# Holding an Exposed Strand Edge: Designing a Minibinder for an Acyl-CoA Thioesterase

The target was an acyl-CoA thioesterase from Alphaproteobacteria, a member of a family that cleaves the thioester bond of acyl-CoA molecules. The site posed a mixed chemical problem. One part was a strand, L57 to F64, whose backbone could pair with a strand from a binder. Beside it lay a greasy, aromatic patch built from F21, Y22, P23 and F26. Around these sat charged residues, among them D13, D15, D30, D59, R27 and R58, and a loop with exposed backbone near G12 and C14. A binder had to satisfy all three kinds of surface at once.

Target sequence: MPFETKRLVDWGDCDPAGIVFYPTFFRWMDSAFHEMTTALGFDQAALPAHGVFATPLRDAGATFHAPARPNAHLDLSVRITRMGTSSFSLGYAFTDTGRAIAEGREDRVCVRQEADGGITKAPLPPKIRALLETYRD

The starting binder was a 74-residue minibinder. Its strand 1 paired with target residues A60, A62 and F64, its strand 5 paired with L57, and its helix 1 rested near F53, Q113 and I119.

Starting binder sequence: SDARASMRLTPQDDGTWRVKFTNRDGDTETVIVVTGRPSDDDDDDDPALRRLRVEFKVPDPGGREYPFRFLALN

In silico complex, binder last:
Amino acid sequence: MPFETKRLVDWGDCDPAGIVFYPTFFRWMDSAFHEMTTALGFDQAALPAHGVFATPLRDAGATFHAPARPNAHLDLSVRITRMGTSSFSLGYAFTDTGRAIAEGREDRVCVRQEADGGITKAPLPPKIRALLETYRD
Amino acid sequence: SDARASMRLTPQDDGTWRVKFTNRDGDTETVIVVTGRPSDDDDDDDPALRRLRVEFKVPDPGGREYPFRFLALN
């Protein structure tokens, strides 16, 4: 099942042609991911209790099917599409009244911070893995 | 349905990111994402956080800048 949220398009989201500036979708995907993890109970502030420093992006992409314009109310769904040992992938769907606007994807990696400040990959903690499975396809 | 365009953000070994844009006509435009490390101290002093931050600026003929920032593995 997906995590569901919405985005209201305003003029500040748009380029001079009056449609959403494509990189904006990446900002929306990132913020929707954090909405989802907050709803699951492990927002950024809760990660250190699990031994996790962050879940940064490793790869991202999007495909744009139709323009989105100011005052549109976009439906945004978030799904977990893959679970690895230290990584997971997300799929994003943006629709306007059932019409496909855009799709996105992210690959994220679980990292910990070493005592010397270095960043290394870390296995997803079992509790976080179980929570992410809530939105698994 | 028919895709009008696509966009992919890909990390490089040197800590930069490439942005590849493809539209319906098959044209490809690549915008190199420069990792946004602050030259002053207004960011957190945490060295690990600096390694994760990615910012990019998309060119606009009118000189406007559309920056955004997210955590990404550099």
């Amino acid at each position: 099942m997906p995590f569901e949220t919405k985005r209201l398009v305003d003029w500040g989201d748009c380029d001079p042609a009056g449609i959403v500036f494509y990189p904006t979708f990446f900002r929306w995907m990132d913020s929707a991911f954090h909405e989802m993890t907050t709803a699951l109970g492990f927002d950024q502030a809760a990660l250190p209790a699990h031994g996790v420093f962050a879940t940064p992006l490793r790869d991202a992409g999007a495909t744009f099917h139709a323009p989105a314009r100011p005052n549109a109310h976009l439906d945004l769904s978030v799904r977990i599409t893959r679970m690895g040992t230290s990584s997971f992938s997300l799929g994003y769907a943006f629709t306007d009244t059932g019409r496909a606007i855009a799709e996105g994807r992210e690959d994220r990696v679980c990292v910990r911070q070493e005592a010397d400040g270095g960043i290394t990959k870390a296995p997803l903690p079992p509790k976080i893995r179980a929570l992410l499975e809530t939105y698994r396809d | 349905s028919d895709a009008r365009a696509s966009m992919r953000l890909t990390p490089q070994d040197d800590g930069t990111w490439r942005v590849k844009f493809t539209n319906r006509d098959g044209d490809t435009e690549t915008v190199i994402v420069v990792t946004g490390r602050p030259s002053d101290d207004d960011d957190d002093d945490d060295p690990a956080l600096r390694r994760l931050r990615v910012e990019f600026k998309v060119p606009d003929p009118g000189g406007r800048e559309y920056p955004f920032r997210f955590l990404a593995l550099n």

Nobody measured binding here: the structures and the effects described are both the output of a structure prediction model. Each variant was compared with the parent sequence, meaning the best design up to that point.

## 1. L52N

It seems that the L52N variant bound the target less strongly than the parent sequence. L52 sat on the binder's helix 1, where its side chain lay against the target's F53. With asparagine there, the model gave no trustworthy placement of the binder, so no new contacts could be read. A likely reason is polarity: an amide is a poorer partner for a phenylalanine ring than leucine is. The parent sequence stayed as it was.

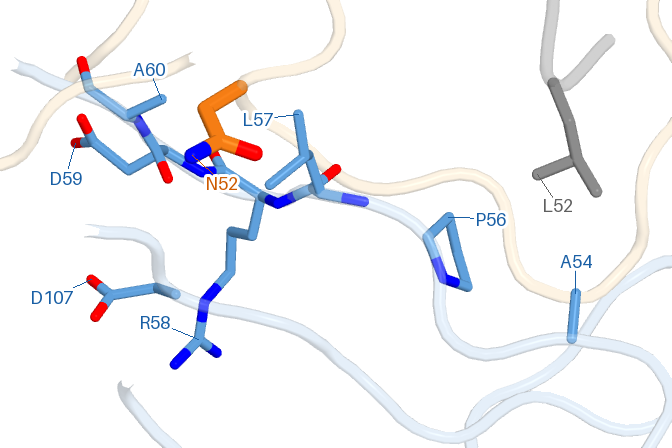
The L52N change, with the old side chain in gray, the new one in orange and target residues including L57, R58 and A60 in blue; the variant is laid onto the earlier design's pose. Throughout, dashed lines are the polar contacts of just the one model drawn; only those that persist from model to model count as bonds in the text.

## 2. A48G+L71F

The A48G+L71F variant, modelled in complex with the target, was seemingly a weaker binder. A48, on helix 1, had touched the target's F53, Q113 and I119. L71, on strand 5, had rested on P56 while its backbone paired with L57. The model could not place the variant reliably, so the fate of those contacts is unknown. Glycine removes a methyl group and loosens a helix, which may have contributed, but the two changes came together and neither can be blamed alone. The parent sequence was kept.

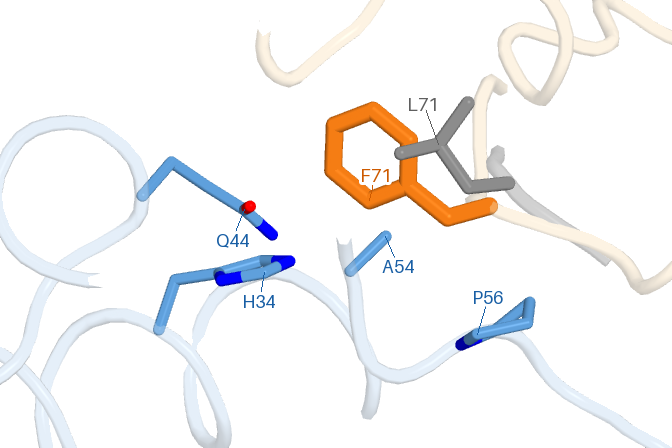
The L71F change, shown with target residues H34, Q44, A54 and P56.

## 3. R4A+S6D+R51E+A72R

With R4A+S6D+R51E+A72R, the binder was predicted to hold the target far less firmly. In the parent sequence, R4 on strand 1 paired through its backbone with F64 and lay along H65, A66 and P67. The other three had only light contact: S6 with A62, T63 and F64; R51 on helix 1 with G118 and I119; and A72 on strand 5 with P56 and L57. No reliable placement came back. Two of the changes reversed or introduced charge near the interface, and that may have been costly, though nothing here separates the four. None was carried forward.

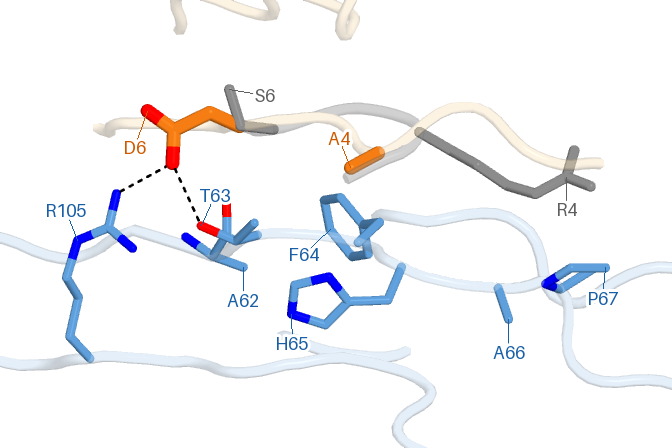
The R4A and S6D changes, shown with target residues including T63, F64, H65 and P67.

## 4. A5K+R8L+W17Y+A48Q

For A5K+R8L+W17Y+A48Q, the modelled binder was likely much looser than the parent sequence. A5, on strand 1, had touched Y22 and paired through its backbone with F64. R8, nearby, had formed a salt bridge with the target's D59, although it also sat close to the like-charged R105. W17 on strand 2 had covered L57 and R58, and A48 had its helix contacts with F53, Q113 and I119. Again the variant had no dependable pose. Leucine cannot form a salt bridge, so R8L probably gave up the link to D59; how much that mattered within the group is unknown. The parent sequence stood.

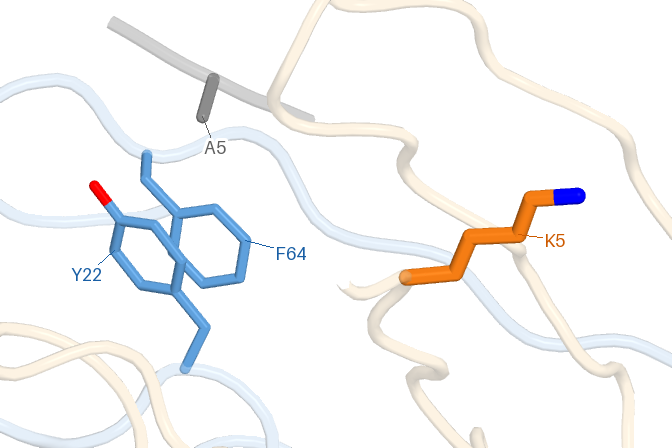
The A5K change, laid onto the earlier design's pose, shown with target residues Y22 and F64.

## 5. D2S+F56A

D2S+F56A improved binding by a large margin, according to the prediction. D2, in the loop before strand 1, had only grazed the target's H65, and S2 had no lasting contact. F56, on strand 4, had rested on P23, and A56 reached nothing. So both changed positions lost contact. Elsewhere, A5 gained F64, S6 gained T63 and D60 gained P16, while R4 lost P67, W17 lost L57 and A48 lost I119. That exchange does not explain so large an effect. Perhaps the bulky ring at 56 was simply not needed, but the two changes were never separated. Both were carried forward, giving a new parent sequence.

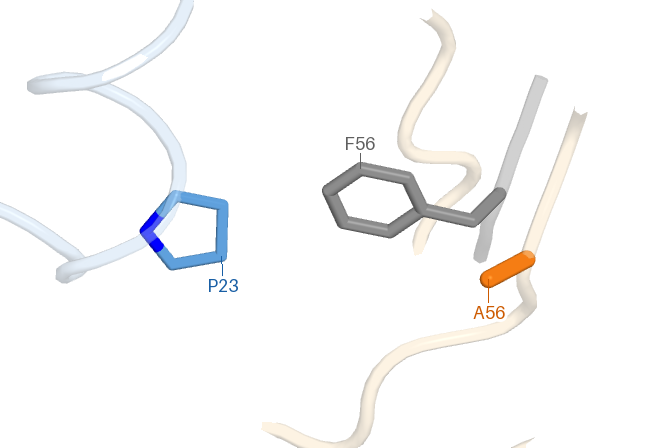
The F56A change, shown with target residue P23.

## 6. A5F

Carrying A5F, the binder was, in relation to the parent sequence, predicted to be impaired in binding. A5 had touched Y22 and F64 and paired through its backbone with F64. F5 touched more of the target, adding F26 and A62, and its backbone now paired with A62. The whole pose shifted. S2 gained a hydrogen bond to H65, A3 paired with F64, and F21 of the binder made a backbone hydrogen bond to Y22. In return, S6 lost T63, and M7 lost both P23 and its pairing with A62. More contact, then, did not mean better predicted binding. Phenylalanine is far larger than alanine, and fitting that bulk may have carried a cost the contacts do not show. A5 stayed.

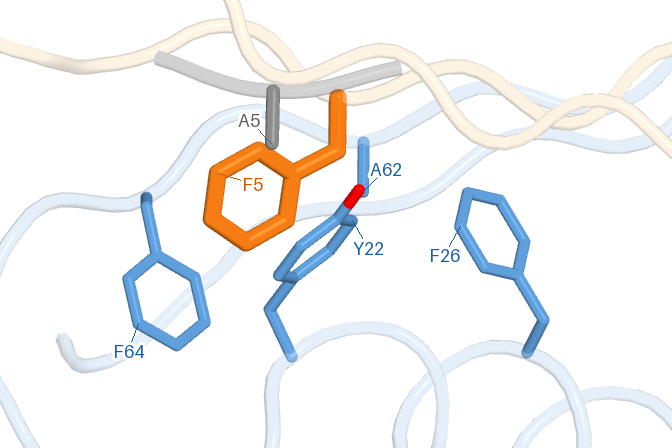
The A5F change, with the old binder laid onto the new pose, shown with target residues Y22, F26, A62 and F64.

## 7. M7L

It seems that the M7L variant bound the target more strongly than the parent sequence. M7, in the middle of strand 1, had touched Y22, P23, F26 and F64 and paired with A62. L7 kept only F26, and its backbone paired with A60 instead. The pose moved here too: A3 took up the pairing with F64, S2 made a hydrogen bond to H65, and A5 reached F26. A5 gave up its F64 pairing, S6 lost T63 and L9 lost F26. Both side chains are greasy, but leucine is less flexible than methionine, so it may have lost less freedom on binding. The contact list alone would not have predicted the gain. M7L joined the parent sequence.

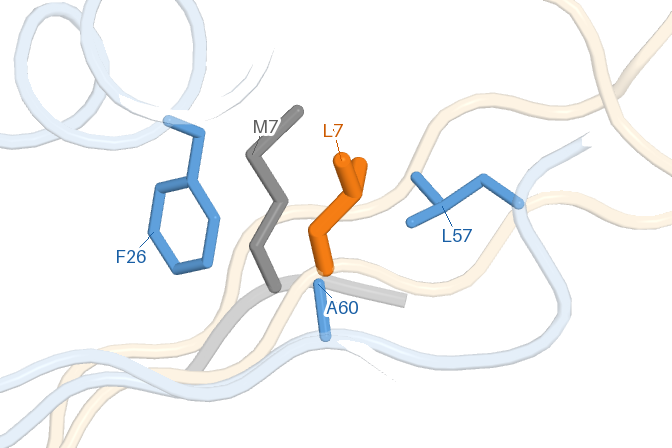
The M7L change, with the old binder laid onto the new pose, shown with target residues F26, L57 and A60.

## 8. S6A+P67A+F70A+L73F

The S6A+P67A+F70A+L73F variant, modelled in complex with the target, was seemingly a much weaker binder. Three of the residues were on strand 5: P67 lightly touched R27, F70 lay against F26 and D30, and L73 rested on P56 and V109 while pairing with L57. S6, on strand 1, skimmed F26, A60 and G61. The variant could not be placed with confidence. F70A stripped away an aromatic ring that had faced another at F26, a plausible loss, but the group hides each member's share. The parent sequence was unchanged.

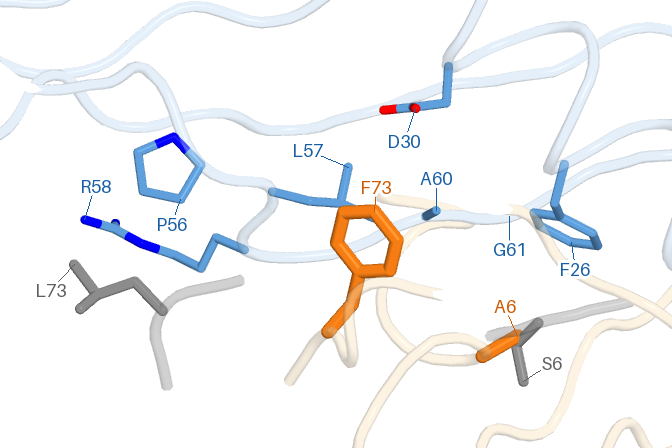
The L73F and S6A changes, laid onto the earlier design's pose, shown with target residues including F26, P56, L57 and A60.

## 9. A48L+L52M+P61L+Y66N

With A48L+L52M+P61L+Y66N, the binder was predicted to hold the target far less firmly. A48 and L52 both met F53 from helix 1, with L52 also reaching I119. P61, in a loop, sat on F21. Y66, on strand 5, touched D13 and F21, and its side chain made a hydrogen bond to the backbone of C14. No trustworthy pose emerged. Y66N replaced an aromatic ring with a small amide beside F21, which may have hurt, but the test does not isolate it. All four changes were dropped.

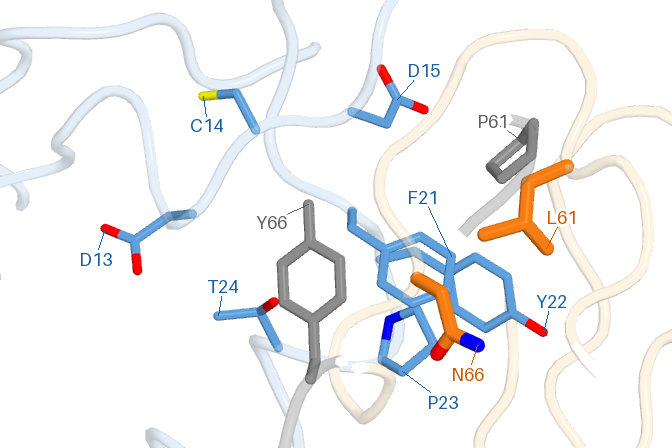
The Y66N and P61L changes, laid onto the earlier design's pose, shown with target residues including D13, C14 and F21.

## 10. R64L

For R64L, the modelled binder was likely much looser than the parent sequence. R64, on strand 5, had reached into the target's loop, where its side chain made hydrogen bonds to the backbone of W11, G12 and C14 and also lay against G12. With leucine, the model found no reliable placement. This was a single change, so the inference is cleaner: leucine's side chain cannot form hydrogen bonds, and those backbone groups probably lost their partner. R64 stayed.

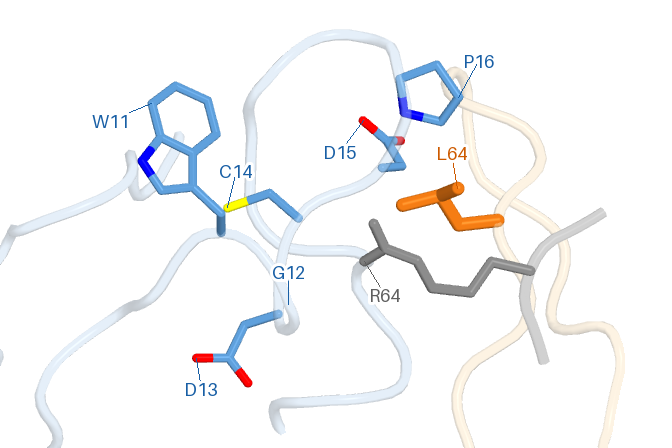
The R64L change, laid onto the earlier design's pose, shown with target residues including W11, G12 and C14.

## 11. R51H

R51H weakened binding badly, according to the prediction. R51, on helix 1, had used its side chain to make a hydrogen bond to the backbone of G117. H51 had no lasting contact with the target. Histidine is shorter than arginine, so it may simply have failed to reach. The parent sequence kept its arginine.

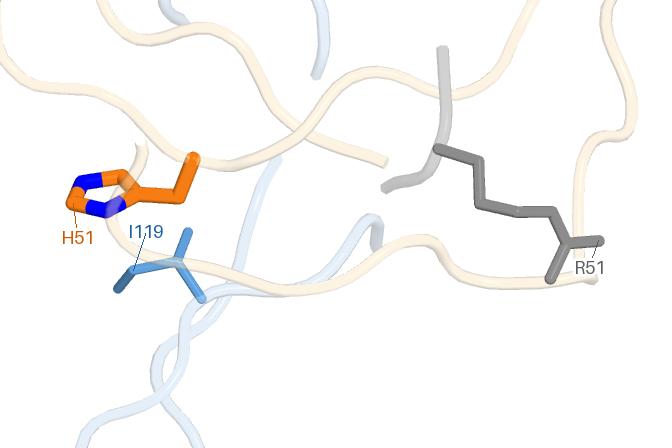
The R51H change, with the old binder laid onto the new pose, shown with target residue I119.

## 12. A5F+L7P+D60F+F70L

Carrying A5F+L7P+D60F+F70L, the binder was, in relation to the parent sequence, predicted to be severely impaired in binding. A5 touched Y22, F26 and F64 and paired with A62; L7 touched F26 and paired with A60. D60, on strand 4, sat against D15 and F21, and F70 met F26 and D30. The variant had no dependable pose. Proline lacks the backbone N-H that strand pairing uses, so L7P is a natural suspect, and A5F alone had already looked unfavorable in an earlier parent sequence. Still, the blame cannot be divided. Nothing was carried forward.

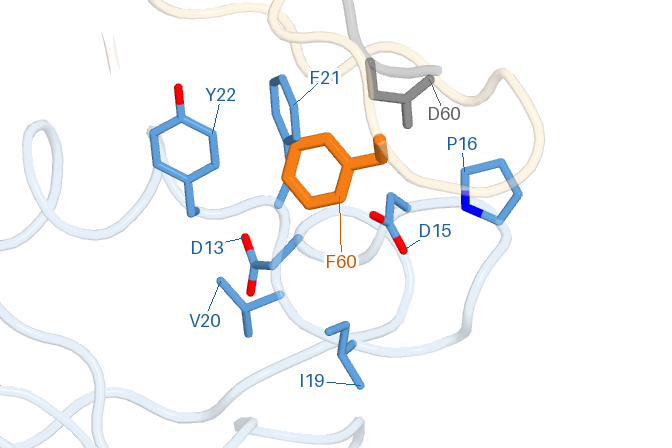
The D60F change, laid onto the earlier design's pose, shown with target residues including D13, D15, P16 and F21.

## 13. L7F+L73Q

It seems that the L7F+L73Q variant bound the target far less strongly than the parent sequence. This time the contacts could be read, and most survived. F7 still touched F26 and paired with A60, and it also gained side-chain contact with A60. Q73 kept P56 and the pairing with L57 but lost V109. Glutamine is polar and suits a valine poorly, yet that one lost contact hardly accounts for so large a drop. The parent sequence held.

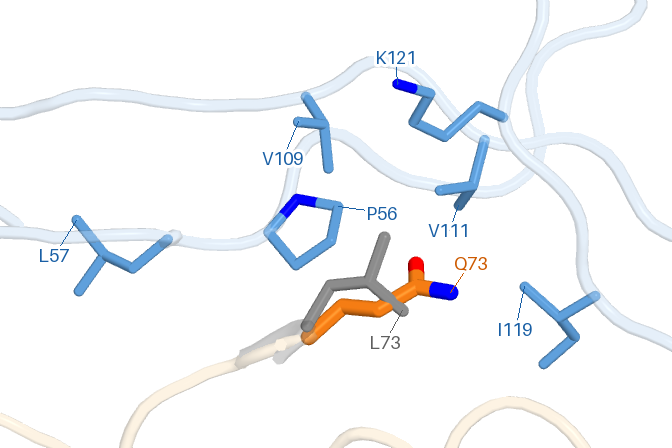
The L73Q change, shown with target residues including P56, L57 and V109.

## 14. N23Y+L52N+Y66H+L73V

The N23Y+L52N+Y66H+L73V variant, modelled in complex with the target, was seemingly a stronger binder. N23, on strand 2, had touched Y22; Y23 touched both Y22 and F64. V73 kept P56, V109 and the pairing with L57, and added R58. The other two gave ground: N52 merely brushed I119 and lost F53, while H66 kept F21 but lost D13 and the hydrogen bond to C14. A48 also lost F53. A tyrosine among aromatic neighbors is a reasonable source of the gain, though the four were not tested apart. L52N had looked unfavorable alone in the starting binder, so its own effect here remains open. All four entered the parent sequence.

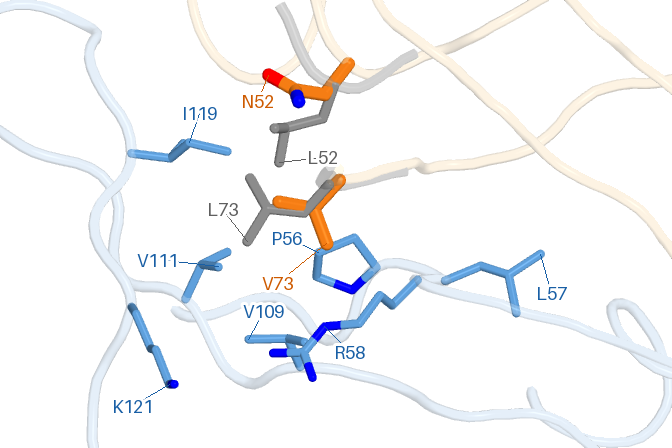
The L73V and L52N changes, shown with target residues including P56, R58, V109 and I119.

## 15. F68N

With F68N, the binder was predicted to hold the target far less firmly. F68, in the middle of strand 5, had covered P23, T24 and R27, and N68 had no lasting contact. The pose shifted: R4 gained T63, and L9 gained L57 and a backbone pairing with R58, while I32 lost F21 and Y22 and V58 lost F21. Asparagine is small and polar, so it probably could not replace the ring's greasy cover. F68 stayed.

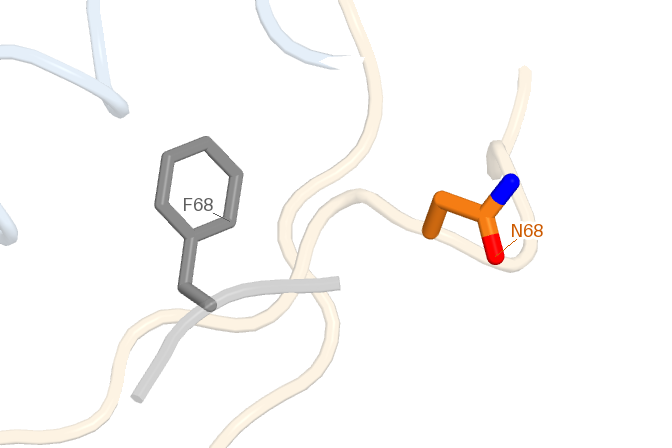
The F68N change, with the old binder laid onto the new pose; no target residue is close enough to be drawn.

## 16. K20E

For K20E, the modelled binder was likely on par with the parent sequence. K20, on strand 2, had no steady contact with the target, and neither did E20. Even a full reversal of charge made little predicted difference, plausibly because the position lay away from the interface. The change was not carried forward.

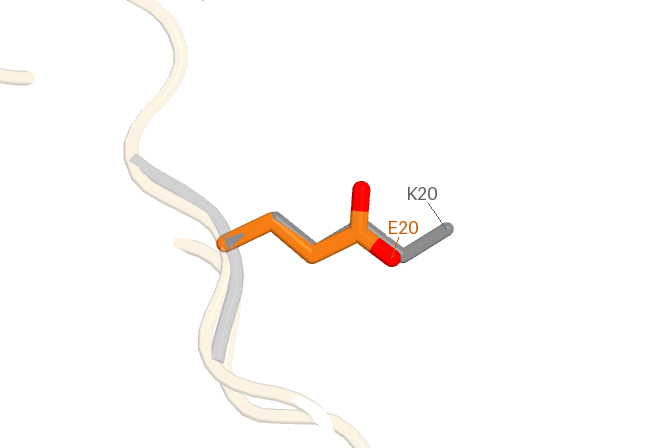
The K20E change; no target residue is close enough to be drawn.

## The final design

The best design overall was the N23Y+L52N+Y66H+L73V variant, which also carried D2S, F56A and M7L. It was predicted to bind far more strongly than the starting binder.

Final binder sequence: SSARASLRLTPQDDGTWRVKFTYRDGDTETVIVVTGRPSDDDDDDDPALRRNRVEAKVPDPGGREHPFRFLAVN

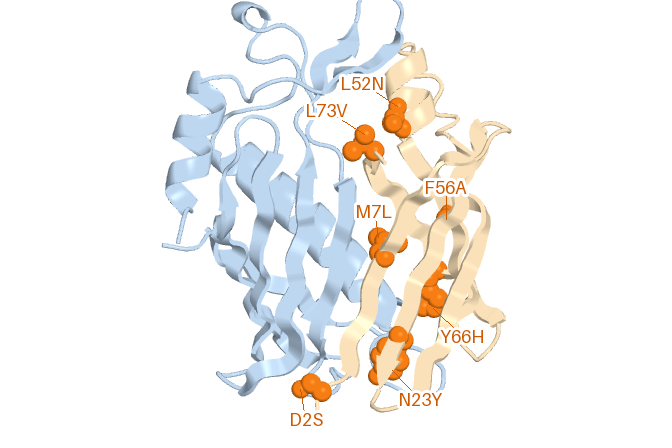
The whole final complex, with the target in pale blue, the binder in pale orange and the side chains that differ from the start as orange spheres.

## What this site wants from a binder

The predictions favored a binder that paired its strand 1 with A60, A62 and F64 and its strand 5 with L57. On strand 1, they favored a small residue at position 5, where phenylalanine alone was unfavorable, and leucine over methionine at position 7. Phenylalanine and proline at 7 appeared only in losing groups. R8 offered a salt bridge to D59, though its loss was never tested alone.

On strand 5, the clearest needs were an arginine at 64, to make hydrogen bonds to the target's loop backbone, and an aromatic ring at 68, to cover P23, T24 and R27. An aromatic at 70, facing F26, looked sensible, but its replacements were only tried in groups. Position 73 tolerated valine within a winning group, while phenylalanine and glutamine came only with losing ones. Position 66 accepted histidine in a winning group, so its hydrogen bond to C14 did not appear indispensable. Tyrosine at 23 was promising on the same grouped evidence.

The helix was harder to read. Arginine at 51 mattered when it was tested alone, yet it was not among the main contacts of the final model. Asparagine at 52 lost alone and later won in company.

What the predictions disfavored was bulk at position 5, greasy replacement of R64 and polar replacement of F68. They also warned against counting contacts: A5F gained them and looked worse, while M7L lost them and looked better.